A flat, mixed surface poses the chemical problem here: a greasy patch on one helix lies beside an N-terminal strand rich in acidic residues, with basic side chains close by. A binder has to bury hydrophobic groups against the first, answer the negative charge of the second, and avoid stranding a charge or a polar group where it has no partner. The target is a winged helix-turn-helix transcriptional regulator, a member of a family of DNA-binding proteins, and the binder is a nanobody. Both the structures and the binding effects described here are computed predictions; none has been measured.

Target sequence: MADAEDLDDLHWSIIEELRDGRCTPSYLAEQTGESRQLVSQRLRDLVMAGIVQKVHTGLYELAEDPRDQTDSPA
Starting nanobody: QVQLVETGGGSVQAGDSLTLSCAASERIDDNTVLGWYRQVPGKEREPVAALRWSDGSTNYADSVEGRFTISRDNAKNTMYLRMSSLKPEDTAVYYCAAFAWISPRSLVIYWGQGTQVTVSS

Co-folded model of the target and the binder:
């Protein structure tokens, strides 16, 4: 049976931090209170989803912010 | 609600090749990313490869780059993972996953049931 899961709170916390600029996994771990290992795993999910991109070793930025997607029809 | 069905898993010897398939029950929207994760018992699932449905662009985990190839058949709503030069450390349950926007602010990950790949030395 297939399961469905929403992005979790840590995924969204990472997205929110990246709104303010590029971040390292260590900085994100500090801000979210989670381990660097877990933050790095969540960053990989976001990179695979196309939301985040790696701009340099250890440096990440938003590639596509769903909150800032065009909502012109609104 | 999309359903994902993986096939193609099995037991092989180190150095062999194997191709996994992931069939989607519905047409996949262009803004969807499909991919493969794998999980060894007792560990977090890890990303393996992803494909953006809109333009076919791909990315791979470092551990599989050069050995694995993700591809698609748009007409069949099916994604493939061709795994070559398999190693015992590739042994895992492989999950097909779809990253789907159900609204501008809601991203959902749909998971398949998983298919076992076992690589013997």
């Amino acid at each position: 049976m297939a399961d469905a899961e929403d992005l979790d709170d840590l995924h969204w916390s990472i997205i929110e931090e990246l709104r303010d600029g590029r971040c390292t996994p260590s900085y994100l771990a500090e801000q979210t209170g989670e381990s660097r290992q877990l933050v790095s795993q969540r960053l990989r999910d976001l990179v695979m989803a196309g939301i985040v991109q790696k701009v340099h070793t250890g440096l990440y930025e938003l590639a596509e912010d769903p909150r800032d997607q065009t909502d012109s029809p609104a | 609600q999309v359903q994902l069905v993986e096939t193609g898993g099995g037991s092989v010897q180190a150095g062999d090749s194997l191709t996994l398939s992931c069939a989607a029950s519905e047409r996949i929207d262009d803004n969807t990313v499909l991919g493969w994760y794998r999980q060894v018992p007792g560990k977090e699932r890890e990303p393996v490869a992803a494909l953006r449905w809109s333009d076919g662009s791909t990315n791979y985990a470092d551990s599989v780059e050069g050995r694995f190839t993700i591809s698609r058949d748009n007409a069949k709503n099916t994604m493939y993972l061709r795994m070559s030069s398999l190693k015992p450390e590739d042994t895992a349950v492989y999950y097909c996953a779809a990253f789907a926007w159900i609204s501008p602010r809601s991203l959902v990950i749909y998971w398949g049931q998983g298919t076992q790949v076992t690589v013997s030395s």

Residues are numbered sequentially along each chain, not by an antibody scheme. In the starting model, the nanobody's Val33, Ala50 and Phe99 sit against the target's Met48 and Ala49, while its Tyr37 hydrogen-bonds to the target's Asp45. The long CDR3 runs beside the target's N-terminal strand: the backbones of binder Leu107, Ile109 and Trp111 hydrogen-bond to the backbones of target Leu7, Glu5 and Asp3. Binder Arg45 forms a salt bridge with target Glu5. This design is the first baseline.

The first mutant carries L107I, in CDR3. It comes out ahead of the baseline in the prediction. Leu107 rests on target Leu7 and holds it through the backbone hydrogen bond; Ile107 keeps both contacts and also reaches target Trp12 and Pro66. The wider nonpolar contact probably helps, even though the modelled salt bridge between binder Arg45 and target Glu5 is lost. L107I is carried forward.

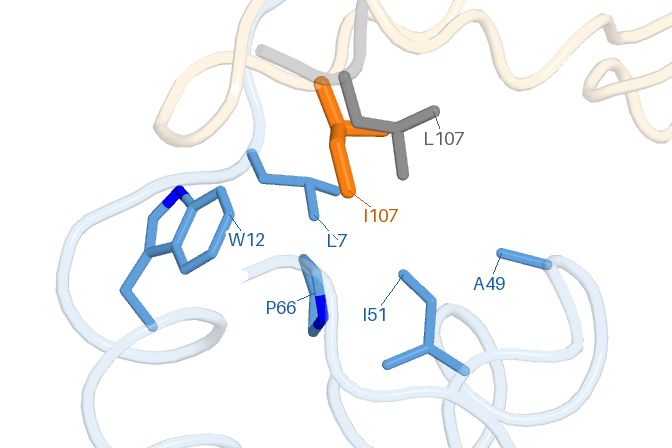
Close-up of L107I, with the old side chain in gray, the new one in orange and target residues Leu7, Trp12, Ala49, Ile51 and Pro66 in blue. The close-ups each come from a single predicted structure, whose polar contacts are dashed; a bond that most other predictions lack is treated as absent in the text.

The next mutant combines W101H/S106R, both in CDR3. Predicted binding is improved, and the pair joins the baseline. Trp101 lies against target Pro66, whereas His101 only grazes it. Ser106 has little contact with target Asp6 and Trp12; Arg106 settles on Asp6 and forms a salt bridge with it. Opposite charges meeting at Asp6 are the likelier source of the gain, but the two substitutions are not separated.

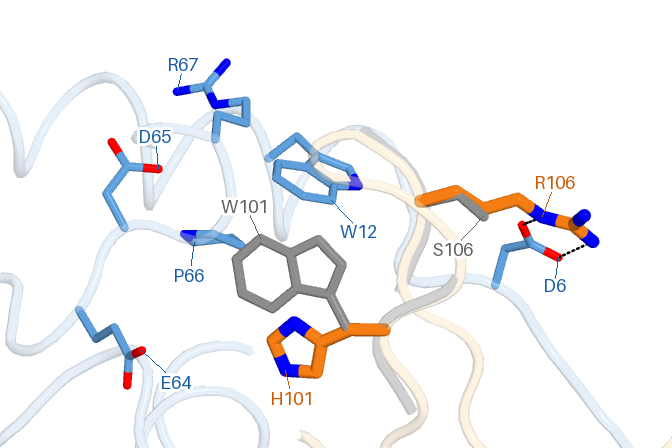
Close-up of W101H/S106R, with target residues Asp6, Trp12, Glu64, Asp65, Pro66 and Arg67.

P104Y replaces a CDR3 proline with a large aromatic residue. This mutant is less likely to bind, by the model, and the baseline stays as it was. Pro104 leans on target Arg67; Tyr104 does too, and adds target Asp71 and Pro73. On contacts alone it should look better, so they do not explain the drop.

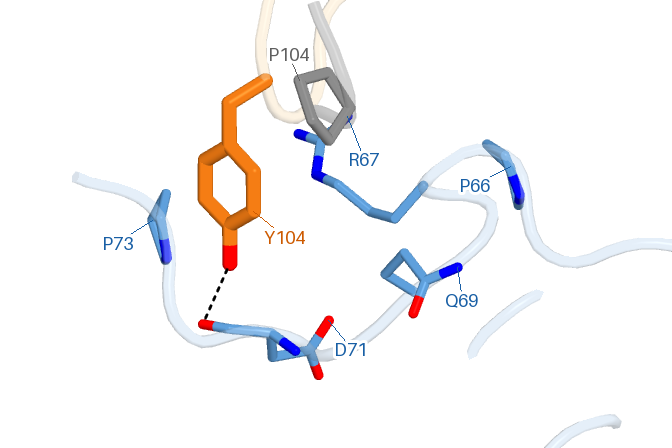
Close-up of P104Y, with target residues Pro66, Arg67, Gln69, Asp71 and Pro73.

F99Y/P104Y pairs that same proline substitution with one at Phe99, deeper in the interface. Predicted affinity is much lower, and neither change is kept. Phe99 sits against target Met48 and Ala49. Tyr99 stays there and its side chain gains a hydrogen bond to the backbone of target Asp45, while Tyr104 now has only faint contact with target Pro66 and Arg67. Since P104Y alone costs less, F99Y may add harm of its own, perhaps because a hydroxyl suits this greasy patch poorly.

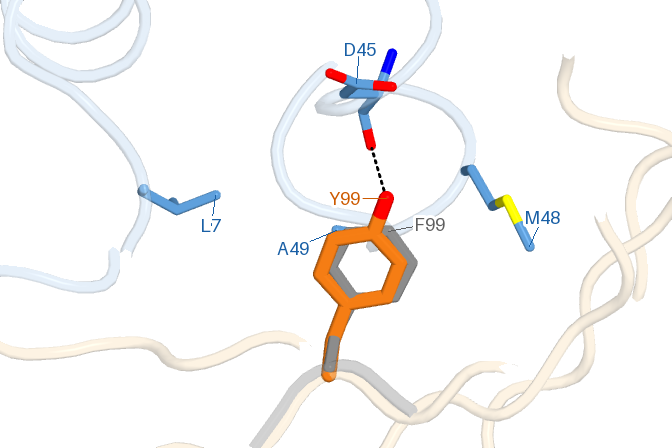
Close-up of F99Y, with target residues Leu7, Asp45, Met48 and Ala49.

R106N/V108K changes two CDR3 positions near the target's acidic strand. The mutant falls far behind the baseline in the prediction and is dropped. Asn106 loses the salt bridge that Arg106 makes with target Asp6. Lys108 forms one with the same aspartate, where Val108 had only slight contact with target Ala4, Glu5 and Asp6. Moving the positive charge from 106 to 108 apparently does not preserve its value, though the pair cannot say which substitution costs more.

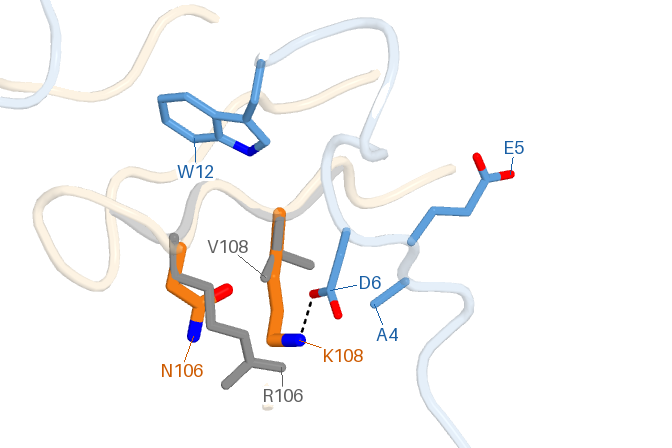
Close-up of R106N/V108K, with target residues Ala4, Glu5, Asp6 and Trp12.

R52K swaps one basic residue for another in CDR2. Predicted binding is essentially unchanged, and the baseline keeps its arginine. Arg52 and Lys52 both form a salt bridge with target Glu64, which fits the idea that the positive charge is what matters here.

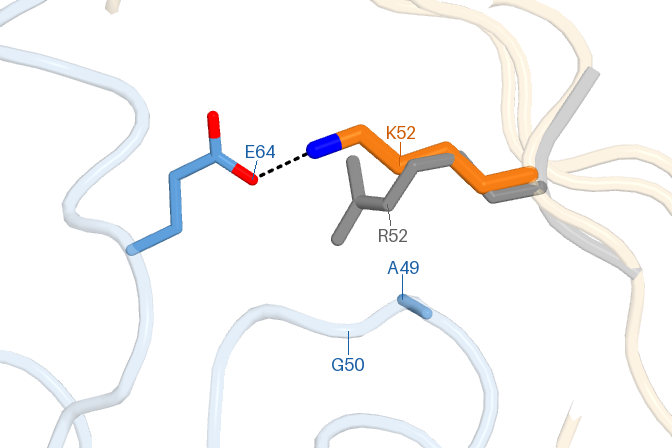
Close-up of R52K, with target residues Ala49, Gly50 and Glu64.

N59L/A100V puts larger hydrophobic side chains in CDR2 and CDR3. The predicted effect is positive, and both substitutions enter the baseline. Asn59 merely skirts target Val47 and Met48, while Leu59 lies firmly against Val47. Neither Ala100 nor Val100 has a steady contact with the target. The gain therefore plausibly comes from nonpolar contact at 59, but an indirect contribution from A100V cannot be excluded.

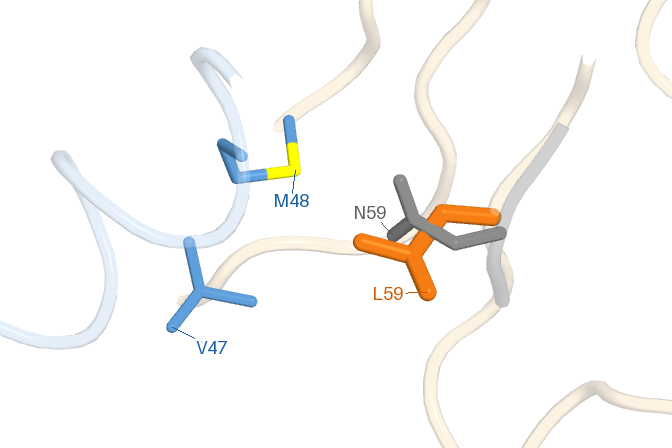
Close-up of N59L, with target residues Val47 and Met48.

I102P/Y110N alters two more CDR3 residues. This mutant comes out behind in the prediction, so the baseline is retained. Position 102 has no steady target contact with either residue. Tyr110 covers target Ala4, whereas Asn110 makes only loose contact with target Asp3 and Ala4. Losing the aromatic ring may account for part of the drop, despite new contacts from binder Ile107 to target Ile51 and from binder Val108 to target Ala4.

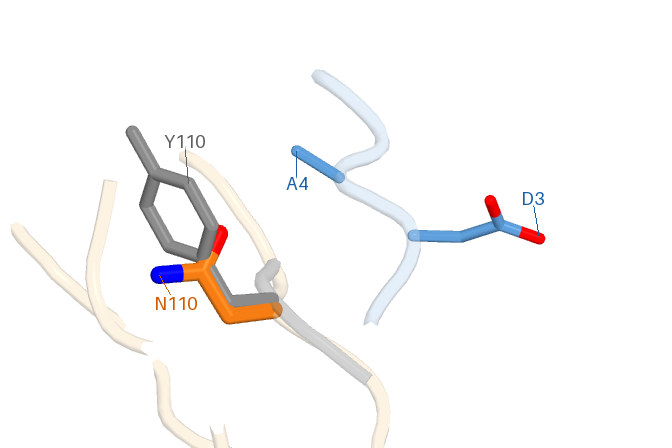
Close-up of Y110N, with target residues Asp3 and Ala4.

L59I/I107L exchanges leucine and isoleucine at two positions. Predicted affinity is lower, and the baseline does not change. Ile59 touches target Val47 and also Met48, so its contacts look no poorer than those of Leu59. Leu107 keeps the backbone hydrogen bond and the packing with target Leu7 but gives up target Trp12 and Pro66. That loss is the more likely cause, although the pair does not isolate it.

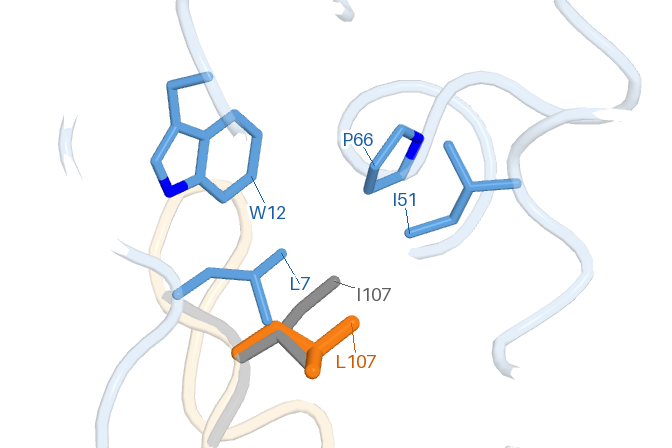
Close-up of I107L, with target residues Leu7, Trp12, Ile51 and Pro66.

R106S/I107M alters neighbouring residues in CDR3. The model predicts a large loss of binding, and the baseline stands. Ser106 cannot replace the salt bridge from Arg106 to target Asp6. Met107 retains the backbone hydrogen bond and the contact with target Leu7, but trades target Trp12 and Pro66 for Ala49 and Ile51. Losing the charge pair probably matters, with an unknown share due to methionine.

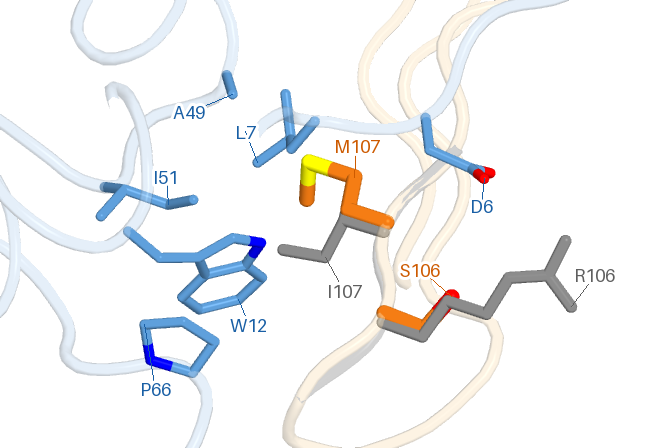
Close-up of R106S/I107M, with target residues Asp6, Leu7, Trp12, Ala49, Ile51 and Pro66.

L59S/I107E replaces two hydrophobic side chains, one with a small polar residue and the other with an acid. The mutant is far less likely to bind, by the model, and is set aside. Neither new side chain is placed reliably, so there are no new contacts to interpret. In the baseline, Leu59 meets target Val47, and Ile107 meets target Leu7, Trp12 and Pro66; polar replacements probably suit such nonpolar surroundings badly.

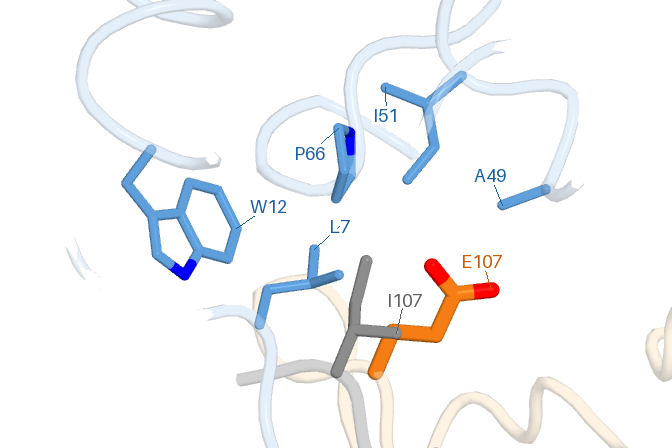
Close-up of I107E, with target residues Leu7, Trp12, Ala49, Ile51 and Pro66.

Y110W exchanges one aromatic residue for a larger one in CDR3. Predicted binding is reduced, and Tyr110 remains in the baseline. Both side chains rest on target Ala4, so the direct contact explains little. Binder Trp111 does lose its packing against target Asp3, which may contribute.

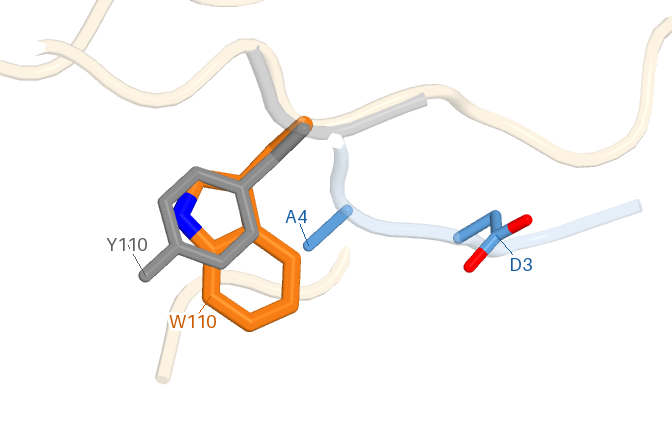
Close-up of Y110W, with target residues Asp3 and Ala4.

H101M/P104L introduces two flexible hydrophobic residues in CDR3. The predicted effect is negative, and the baseline goes on without them. His101 has a light contact with target Pro66; Met101 has no steady one. Pro104 lightly meets target Trp12, Pro66, Arg67 and Gln69, while Leu104 meets only Trp12 and Arg67. The thinner contact fits the result, but such weak contacts leave the reason uncertain.

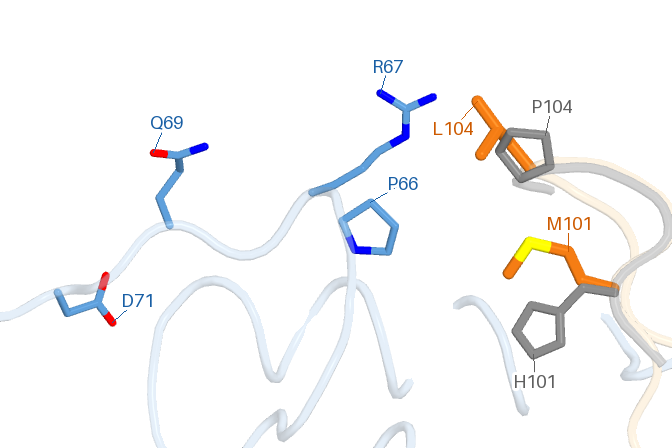
Close-up of H101M/P104L, with target residues Pro66, Arg67, Gln69 and Asp71.

R52G/V108Y removes a side chain in CDR2 and enlarges one in CDR3. Predicted affinity falls sharply, and the baseline holds. The new residues are not modelled confidently. Still, glycine has no side chain with which to form the salt bridge that Arg52 makes with target Glu64, so that loss is a likely part of the penalty. Any effect of Tyr108 remains unresolved.

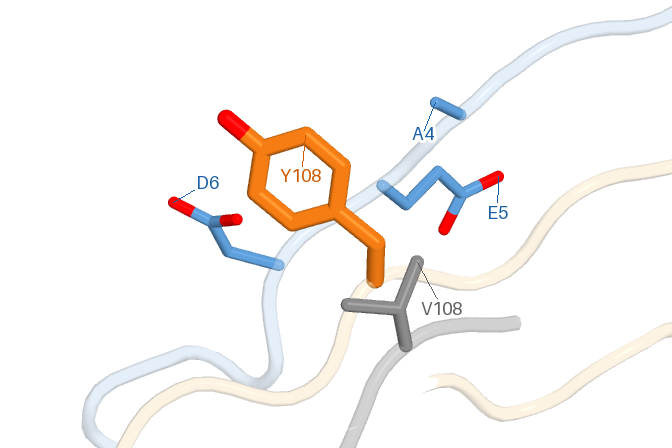
Close-up of V108Y, with target residues Ala4, Glu5 and Asp6.

S103Q/Y110R changes two CDR3 residues to longer polar ones. The mutant comes out far behind in the prediction, and the baseline is unaltered. Position 103 lacks a steady target contact before and after. Arg110 still lies over target Ala4, as Tyr110 does, so the contacts do not explain so large a drop.

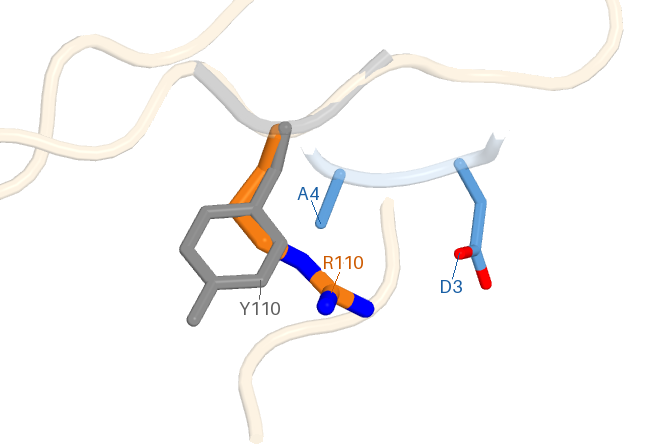
Close-up of Y110R, with target residues Asp3 and Ala4.

R105S/I107S puts small polar residues at two CDR3 positions. Predicted binding is greatly reduced, and neither serine is kept. Arg105 lies along target Arg67 despite their like charges; Ser105 has only a slight contact with target Trp12. Ser107 keeps the backbone hydrogen bond and its contact with target Leu7 but loses target Trp12 and Pro66. The lost nonpolar contact at 107 is a reasonable suspect, though the effect of R105S is not isolated.

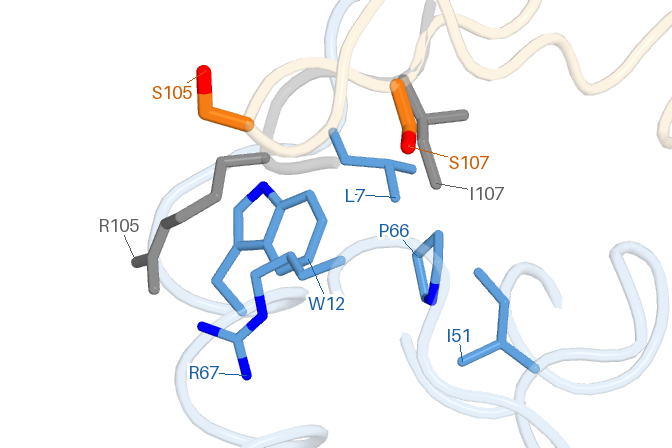
Close-up of R105S/I107S, with target residues Leu7, Trp12, Ile51, Pro66 and Arg67.

The overall best design is thus the baseline carrying L107I, W101H/S106R and N59L/A100V, and its predicted binding is far better than that of the starting nanobody.

Final nanobody: QVQLVETGGGSVQAGDSLTLSCAASERIDDNTVLGWYRQVPGKEREPVAALRWSDGSTLYADSVEGRFTISRDNAKNTMYLRMSSLKPEDTAVYYCAAFVHISPRRIVIYWGQGTQVTVSS

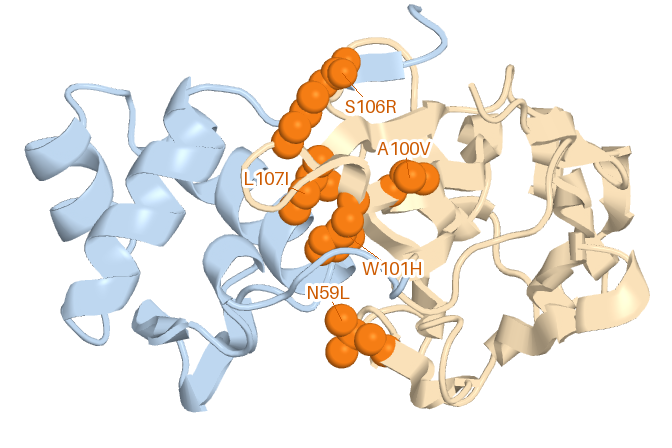
The whole final complex, with the target in pale blue, the binder in pale orange and the side chains that differ from the start as orange spheres.

What this target wants, by these predictions, is a hydrophobic core flanked by well-placed positive charge. Binder position 107 favors isoleucine, which reaches target Trp12 and Pro66 as well as Leu7; leucine, methionine and serine all keep the backbone hydrogen bond there, yet none keeps that wider contact. Position 59 favors a hydrophobic residue against target Val47, with leucine the best supported, and position 99 favors phenylalanine against target Met48 and Ala49. The evidence at 59 and 99 comes from paired substitutions, so it is suggestive.

Charge matters by location. Arginine at 106 suits target Asp6, and every mutant that removes it does much worse, always with a second change present. Position 52 accepts arginine or lysine opposite target Glu64, while glycine appears only in a poor pair. Tyrosine at 110 beats tryptophan directly, and asparagine and arginine appear there only in losing pairs. Proline at 104 is favored over tyrosine and probably over leucine, for reasons the contacts leave open.

The predictions advise against polar or acidic side chains at 107, against giving up the positive charge at 106 or 52, and against assuming that extra contacts or a new salt bridge will improve binding: P104Y and V108K each gain contacts in mutants that fare worse.